# Replacements in a minibinder for a YdhG-like protein

The starting design was an 82-residue minibinder directed at a YdhG-like domain-containing protein from Conyzicola. All structures and outcomes described here are computed predictions, unverified by experiment.

Target sequence: MDGAAAVDAYMAELDHPFSAEVQTVREYILAAHPLVTERIKWKSPSFHVGPDDLGAFELRPTEFLRLILVFPNGLVDDPTGLMRGTWADRRELRFTSAEDVADKRFALQHVVRDWVALL

Starting binder: MDIEEALEKLEEILGVDIGNPLAEDPIEAEPKKGKKKKNYKIYRSFKRLGNKSIIEFIIIDEDEKKKKRIRISPNGVEIEEE

In silico complex, binder last:
Amino acid sequence: MDGAAAVDAYMAELDHPFSAEVQTVREYILAAHPLVTERIKWKSPSFHVGPDDLGAFELRPTEFLRLILVFPNGLVDDPTGLMRGTWADRRELRFTSAEDVADKRFALQHVVRDWVALL
Amino acid sequence: MDIEEALEKLEEILGVDIGNPLAEDPIEAEPKKGKKKKNYKIYRSFKRLGNKSIIEFIIIDEDEKKKKRIRISPNGVEIEEE
């Protein structure tokens, strides 16, 4: 199945307070770099470049929108404090509103581009 | 068994949305109304080894003090009980 079609089907059945924001963040990530593609993995909308996983949404919590990024080739600079967590190769982003998603667009897309540059 | 099938079966067995295994926070499940009280605490972990991934669930039955470790890797599903 086409990865975009699988994610579209997932989104059509999603019952989440931030489902509109999921769509916006999804769009920002895909627009950040042409090599980034999407699929369903770990039961979630996820993003990758070839065999390398960029990350995925984790949509169990409903108080915020959670995106988890994986850094197989090292962490990237995060000057605005976009990312949370202390794991060696993994970070979490949280979004709390449509405005919050919009405010974080540039930083998110920069992280994605830096991630791709390290492949 | 592929990883997506394994995750779906685990979620069905536990009766709990286990979410994405990349997440750090544990899951606490409550028994359904009218059923014997049974408390599970579920820990999730994800390890990346090159371009392969290993997903682990540690399921603790807090009432009976029993522990299961379920490991999902490219080599298959392993279950360890305590």

The binder's first helix laid Glu4, Leu7 and Glu11 against the target's Lys41, Trp42 and Lys43. A long loop followed, with Asn20 hydrogen-bonded to the backbone of target Phe57, Pro21 and Leu22 against target Trp42, and Asp25 paired with target Arg66. From the binder's first strand, Arg44 formed a salt bridge with target Glu58, and Phe46 rested on target Trp42 and Arg90.

## Round 1: E4D + E24D + S53E

In this model, E4D + E24D + S53E appeared to leave the binder better at binding the target. On the binder's second strand, Ser53 had made no lasting contact, whereas Glu53 formed a salt bridge with target Lys41 and a hydrogen bond with Trp42, despite the nearby negative charge of target Asp53. In the binder's loop, Asp24 hydrogen-bonded to target Trp87, which Glu24 had only grazed. Binder Asp4 kept the hydrogen bonds to the target backbone. The credit could not be divided, and all three were carried forward.

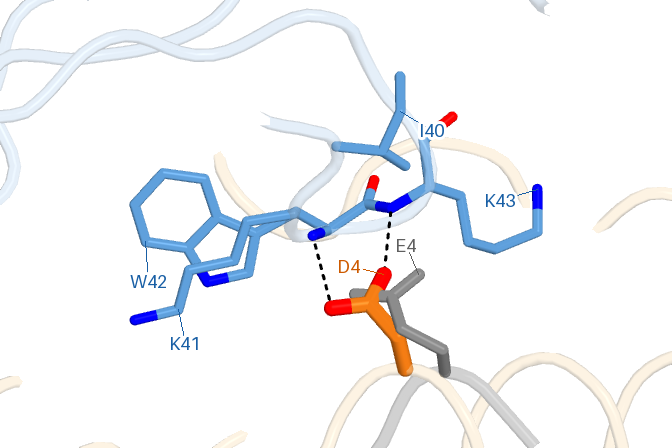
E4D beside target Ile40, Lys41, Trp42 and Lys43, with the old side chain gray, the new one orange and target residues blue. Throughout, dashed lines are the polar contacts of just the one model drawn; the discussion ignores those that don't recur across predictions.

## Round 2: D4N + F46L + E53A

With D4N + F46L + E53A in place, the binder was predicted to underperform the running best. Binder Asn4 added a hydrogen bond to the backbone of target Ile40, but Leu46 lost the ring's packing on target Trp42 and only brushed Arg90. Binder Ala53 reached neither Lys41 nor Trp42. These losses probably outweighed the gain, and the set was dropped.

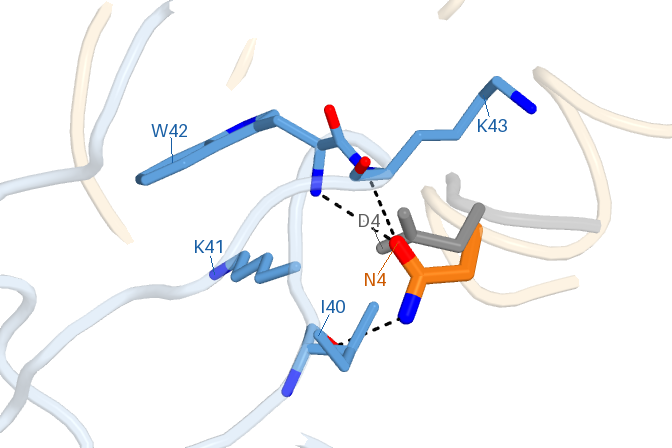
D4N with target Ile40, Lys41, Trp42 and Lys43.

## Round 3: E53W

With E53W, the modelled complex seemed more loosely bound, so Glu53 stayed. The binder's new tryptophan found no stable partner, giving up the bonds to target Lys41 and Trp42, and binder Phe46 slipped off Trp42. Bulk was apparently no substitute for a carboxylate that could accept a hydrogen bond and pair with lysine.

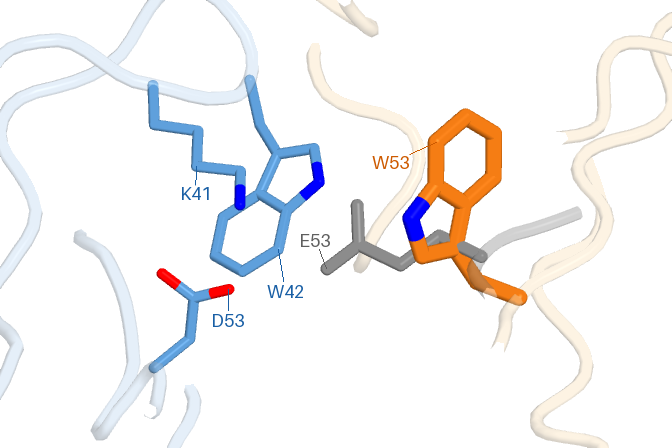
E53W with target Lys41, Trp42 and Asp53.

## Round 4: N20G + R44G + F46Q

N20G + R44G + F46Q left the binder far worse at binding in the model and was discarded. The glycines removed binder Asn20's hydrogen bonds to target Ser44 and Phe57, and binder Arg44's salt bridge to target Glu58. The binder shifted, with Gln46 lying against target Trp87 and Asp4 losing its hold on the target backbone.

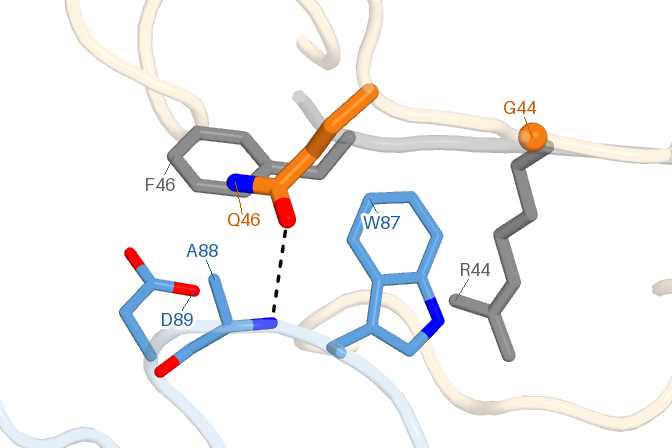
F46Q and R44G near target Trp87, Ala88 and Asp89, with the old binder laid onto the new pose.

## Round 5: E30K + F46Y + N75E

Carrying E30K + F46Y + N75E, the binder was predicted to outbind the running best, and all three were kept. Binder Tyr46 matched phenylalanine's contacts, packing on target Trp42 and Arg90 and hydrogen-bonding to Arg90 through its backbone. Binder positions 30 and 75, both in loops, stayed clear of the target. Binder Arg48 gained a salt bridge with target Asp53, though it also approached Lys41. The contacts did not show which replacement helped.

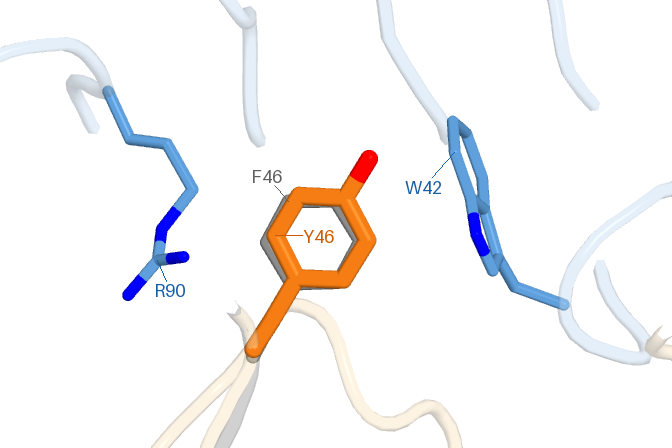
F46Y with target Trp42 and Arg90.

## Round 6: D17F + N20F + Y46N

With D17F + N20F + Y46N, the predicted complex seemed far more loosely bound. The binder had no reliable placement, and the set was rejected. Its Asp17 had only skimmed the target, so the likelier costs were Asn20's hydrogen bonds, which a phenylalanine side chain cannot make, and Tyr46's packing on target Trp42 and Arg90.

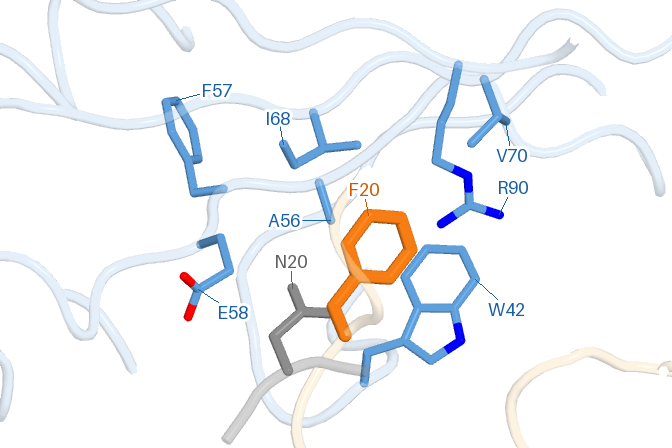
N20F with target Trp42, Phe57, Glu58 and neighbouring residues.

## Round 7: N20E + D24E + E53V

In this model, N20E + D24E + E53V made binding far worse and was not kept. No dependable pose emerged. Binder Glu20 would bring negative charge to where Asn20 had touched target Glu58, Glu24 lengthened the side chain bonded to target Trp87, and Val53 could not pair with target Lys41. Any of these might have contributed.

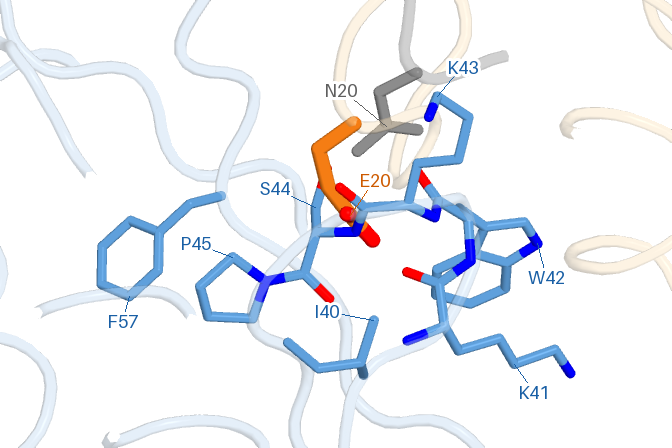
N20E on the earlier design's pose, with target Trp42, Lys43, Ser44 and Phe57.

## Round 8: N20M + D25E + K37P

With N20M + D25E + K37P in place, the binder was predicted to fall far short of the running best, which stood. Its position on the target became uncertain. Binder Met20 lacked the amide that had bonded to target Ser44 and Phe57, while Glu25 preserved the charge facing target Arg66. Binder Lys37 had been off the interface, but proline could have constrained its loop.

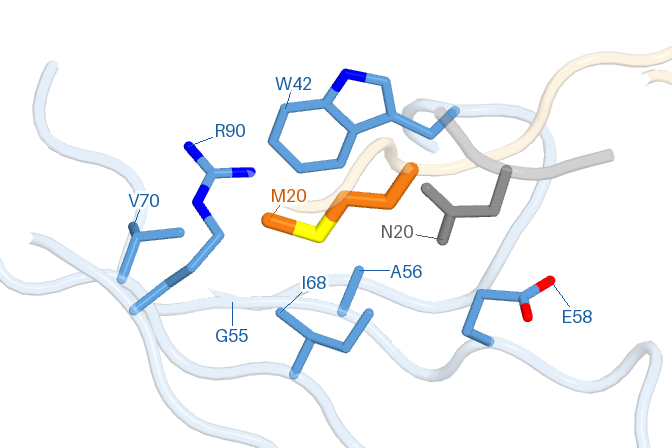
N20M with target Trp42, Ala56, Glu58 and surrounding residues.

## Round 9: D24E + Y43E + Y46F

With D24E + Y43E + Y46F, the computed complex seemed more loosely bound, and the set was dropped. The replaced residues' contacts did not explain this: binder Glu24 still bonded to target Trp87 and added a salt bridge with Arg90, Phe46 packed as tyrosine had, and position 43 stayed off the target. Elsewhere, binder Arg48 lost the salt bridge to target Asp53 gained in round 5.

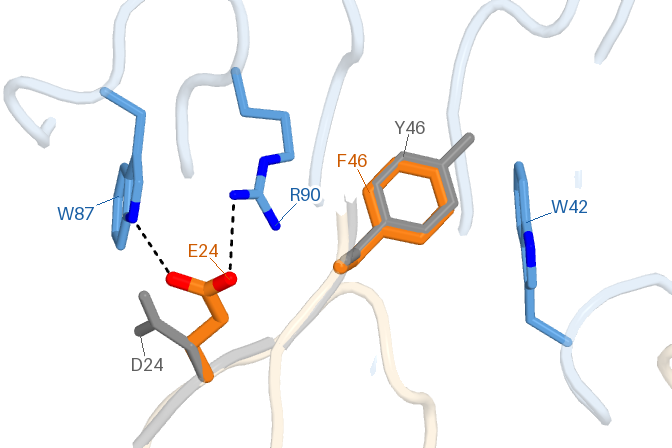
Y46F and D24E with target Trp42, Trp87 and Arg90.

## Round 10: E8D

In this model, E8D left the binder no better or worse at binding, and Glu8 was retained. Asp8, on the binder's first helix, made a salt bridge to target Lys43 that glutamate had not. That lysine already paired with binder Glu11, so a second partner may have added little.

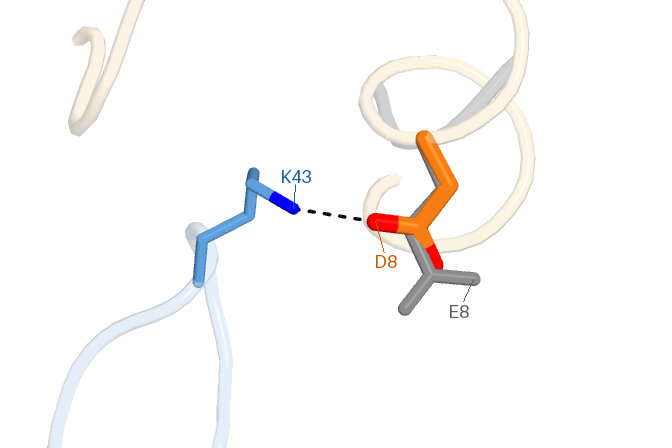
E8D with target Lys43.

## Round 11: R44S

With R44S in place, the binder was predicted to underperform the running best. Its short Ser44 could not reach target Glu58. Losing that salt bridge apparently cost more than was saved by moving a positive charge away from target Arg66, so binder Arg44 stayed.

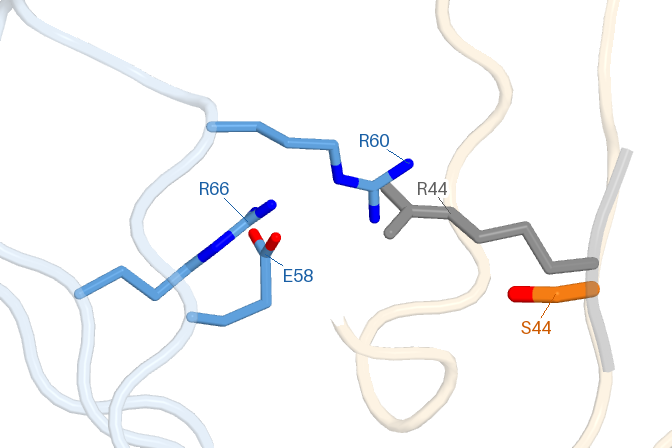
R44S with target Glu58, Arg60 and Arg66.

## Round 12: L7R + D24E + D25N

With L7R + D24E + D25N, the modelled complex seemed far more loosely bound, and the variant was set aside. It had no trustworthy pose. Binder Arg7 put a positive charge where leucine had packed on target Trp42 and Lys43, and Asn25 removed the charge paired with target Arg66. Both were plausible costs, though neither could be separated from D24E.

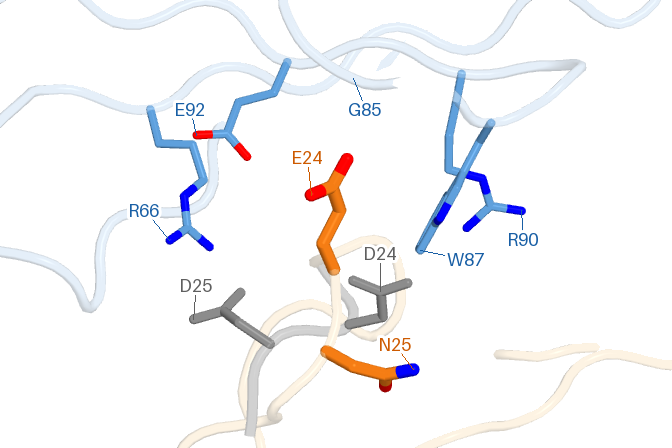
D24E and D25N with target Arg66, Trp87, Arg90 and Glu92.

## Round 13: D25E

D25E appeared to leave predicted binding about the same and was not adopted. Binder Glu25 kept the salt bridge with target Arg66 and avoided the like charge of Glu58, but binder Arg44 lost its own bridge to Glu58. These effects may have cancelled. The result suggested that D25E alone had not caused the decline in round 8.

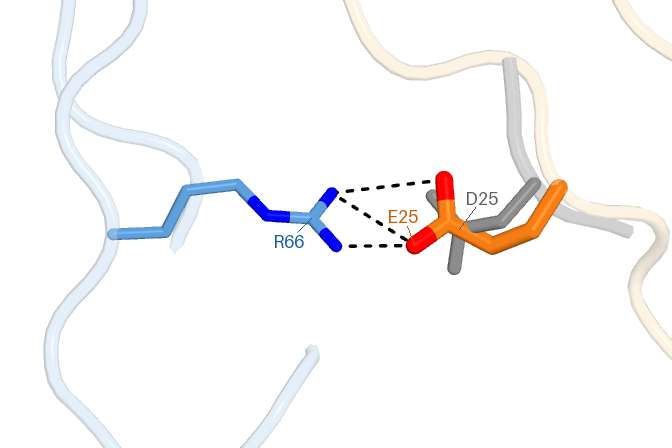
D25E with target Arg66.

## Round 14: K30E + E53A + I54D

With K30E + E53A + I54D, the binder was predicted to trail the running best by a wide margin and was discarded. Binder Ala53 again gave up target Lys41 and Trp42, and the first helix lost Asp4's hydrogen bonds and Leu7's packing on Trp42. Binder positions 30 and 54 made no lasting target contact, although a charge replacing Ile54 might have unsettled the second strand.

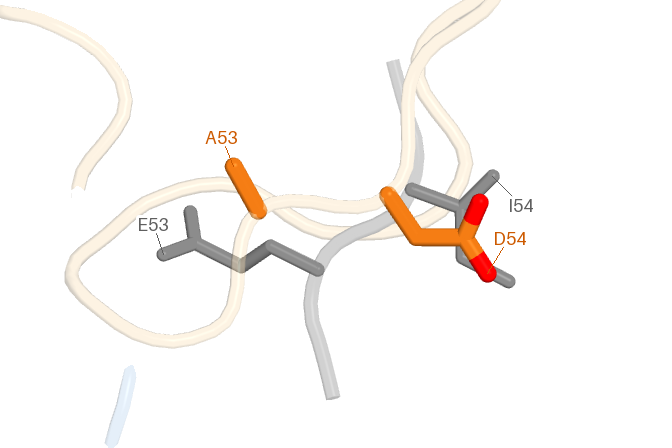
E53A and I54D, with the old binder laid onto the new pose and no target residue close enough to draw.

## Round 15: I18V

With I18V, the modelled complex seemed more tightly bound, and this variant became the running best. Binder Val18 only grazed target Arg60, where isoleucine had made no lasting contact. Its neighbour Asp17, however, regained a backbone hydrogen bond to Arg60 seen in the starting design. The smaller side chain may have let the loop settle against the target.

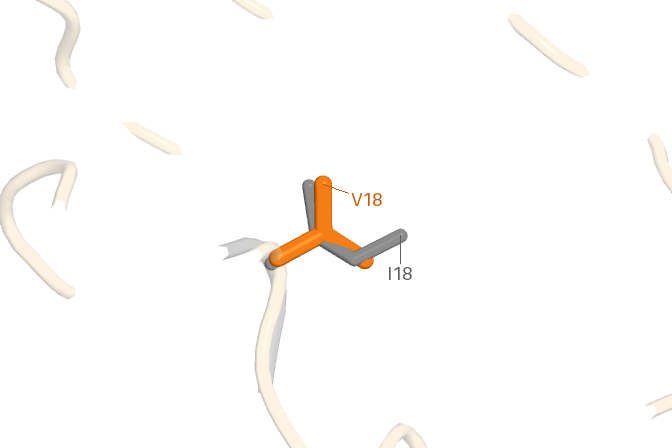
I18V, with no target residue close enough to draw.

## Round 16: R44H + Y46A + E53K

In this model, R44H + Y46A + E53K left the binder far worse at binding, and it was rejected. No convincing pose remained. Binder His44 was a shorter, mostly neutral partner for target Glu58, Ala46 had no ring to lay on target Trp42, and Lys53 would face the like charge of target Lys41.

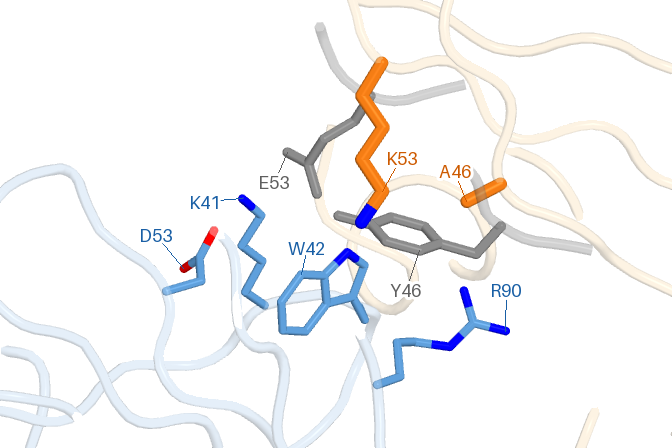
E53K and Y46A on the earlier design's pose, with target Lys41, Trp42, Asp53 and Arg90.

## Round 17: N20E + P21A + E53D

With N20E + P21A + E53D in place, the binder was expected to bind far more weakly than the running best, which was kept. The model could not place it reliably. Binder position 20 again lost its amide, Ala21 removed the ring resting on target Trp42, and Asp53 may have been too short to bond with target Lys41 and Trp42.

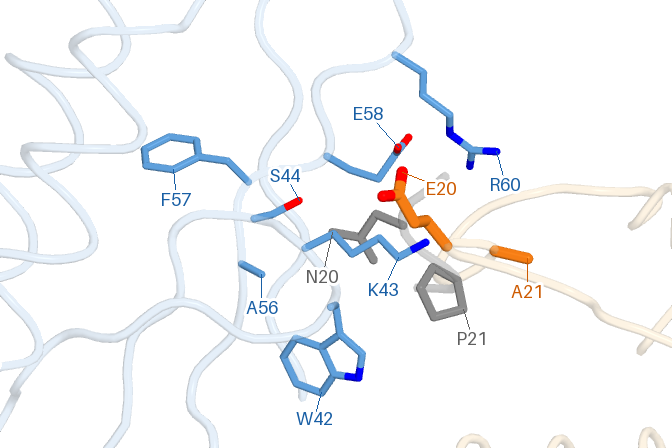
N20E and P21A with target Trp42, Ser44, Phe57 and Glu58.

## Round 18: P21Q

With P21Q, the predicted complex seemed far more loosely bound, so Pro21 stayed. This replacement alone left the binder without a dependable pose. Proline had packed on target Trp42 and probably also stiffened the loop carrying binder Asn20 and Leu22, a role that flexible, polar glutamine would fill poorly.

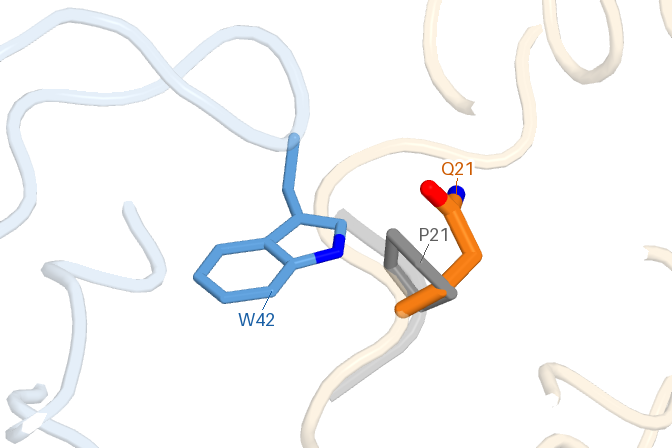
P21Q with target Trp42.

## The final design

The best design came from round 15 and carried E4D + I18V + E24D + E30K + F46Y + S53E + N75E. It was predicted to bind far better than the start, with a confidently modelled interface.

Final binder: MDIDEALEKLEEILGVDVGNPLADDPIEAKPKKGKKKKNYKIYRSYKRLGNKEIIEFIIIDEDEKKKKRIRISPEGVEIEEE

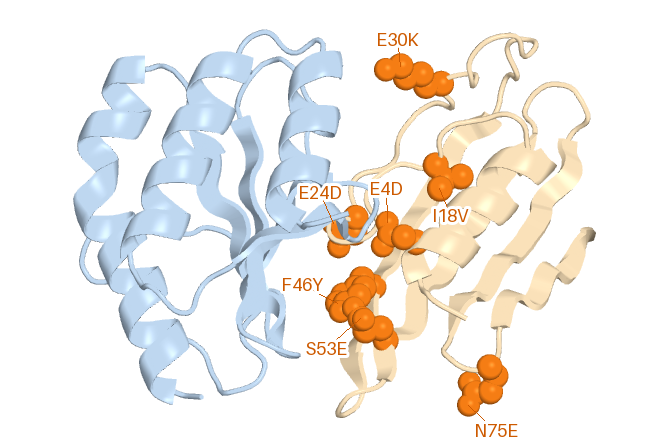
The whole final complex, with the target pale blue, the binder pale orange and side chains that differ from the start as orange spheres.

## What this target wants from a binder

The predictions favored surrounding target Trp42 with the binder's Leu7, Pro21, Leu22 and an aromatic ring at position 46, tyrosine in the best design. They also favored binder Asn20, bonded to target Ser44 and the Phe57 backbone. Every variant lacking it fared far worse, though it was never replaced alone.

Around this centre, the model preferred complementary charges. Single replacements supported binder Glu53 facing target Lys41 and binder Arg44 facing target Glu58, while either acid served at binder position 25 opposite target Arg66. The best design also placed its Asp4, Glu11 and Asp17 along the target's Lys41 to Lys43 stretch and Asp24 on target Trp87, and valine was preferred to isoleucine at binder position 18.

The predictions argued against giving up binder Pro21, Arg44 or Glu53 and, less directly, against removing the amide at position 20 or the ring at position 46. An additional salt bridge to the already paired target Lys43 brought no predicted gain.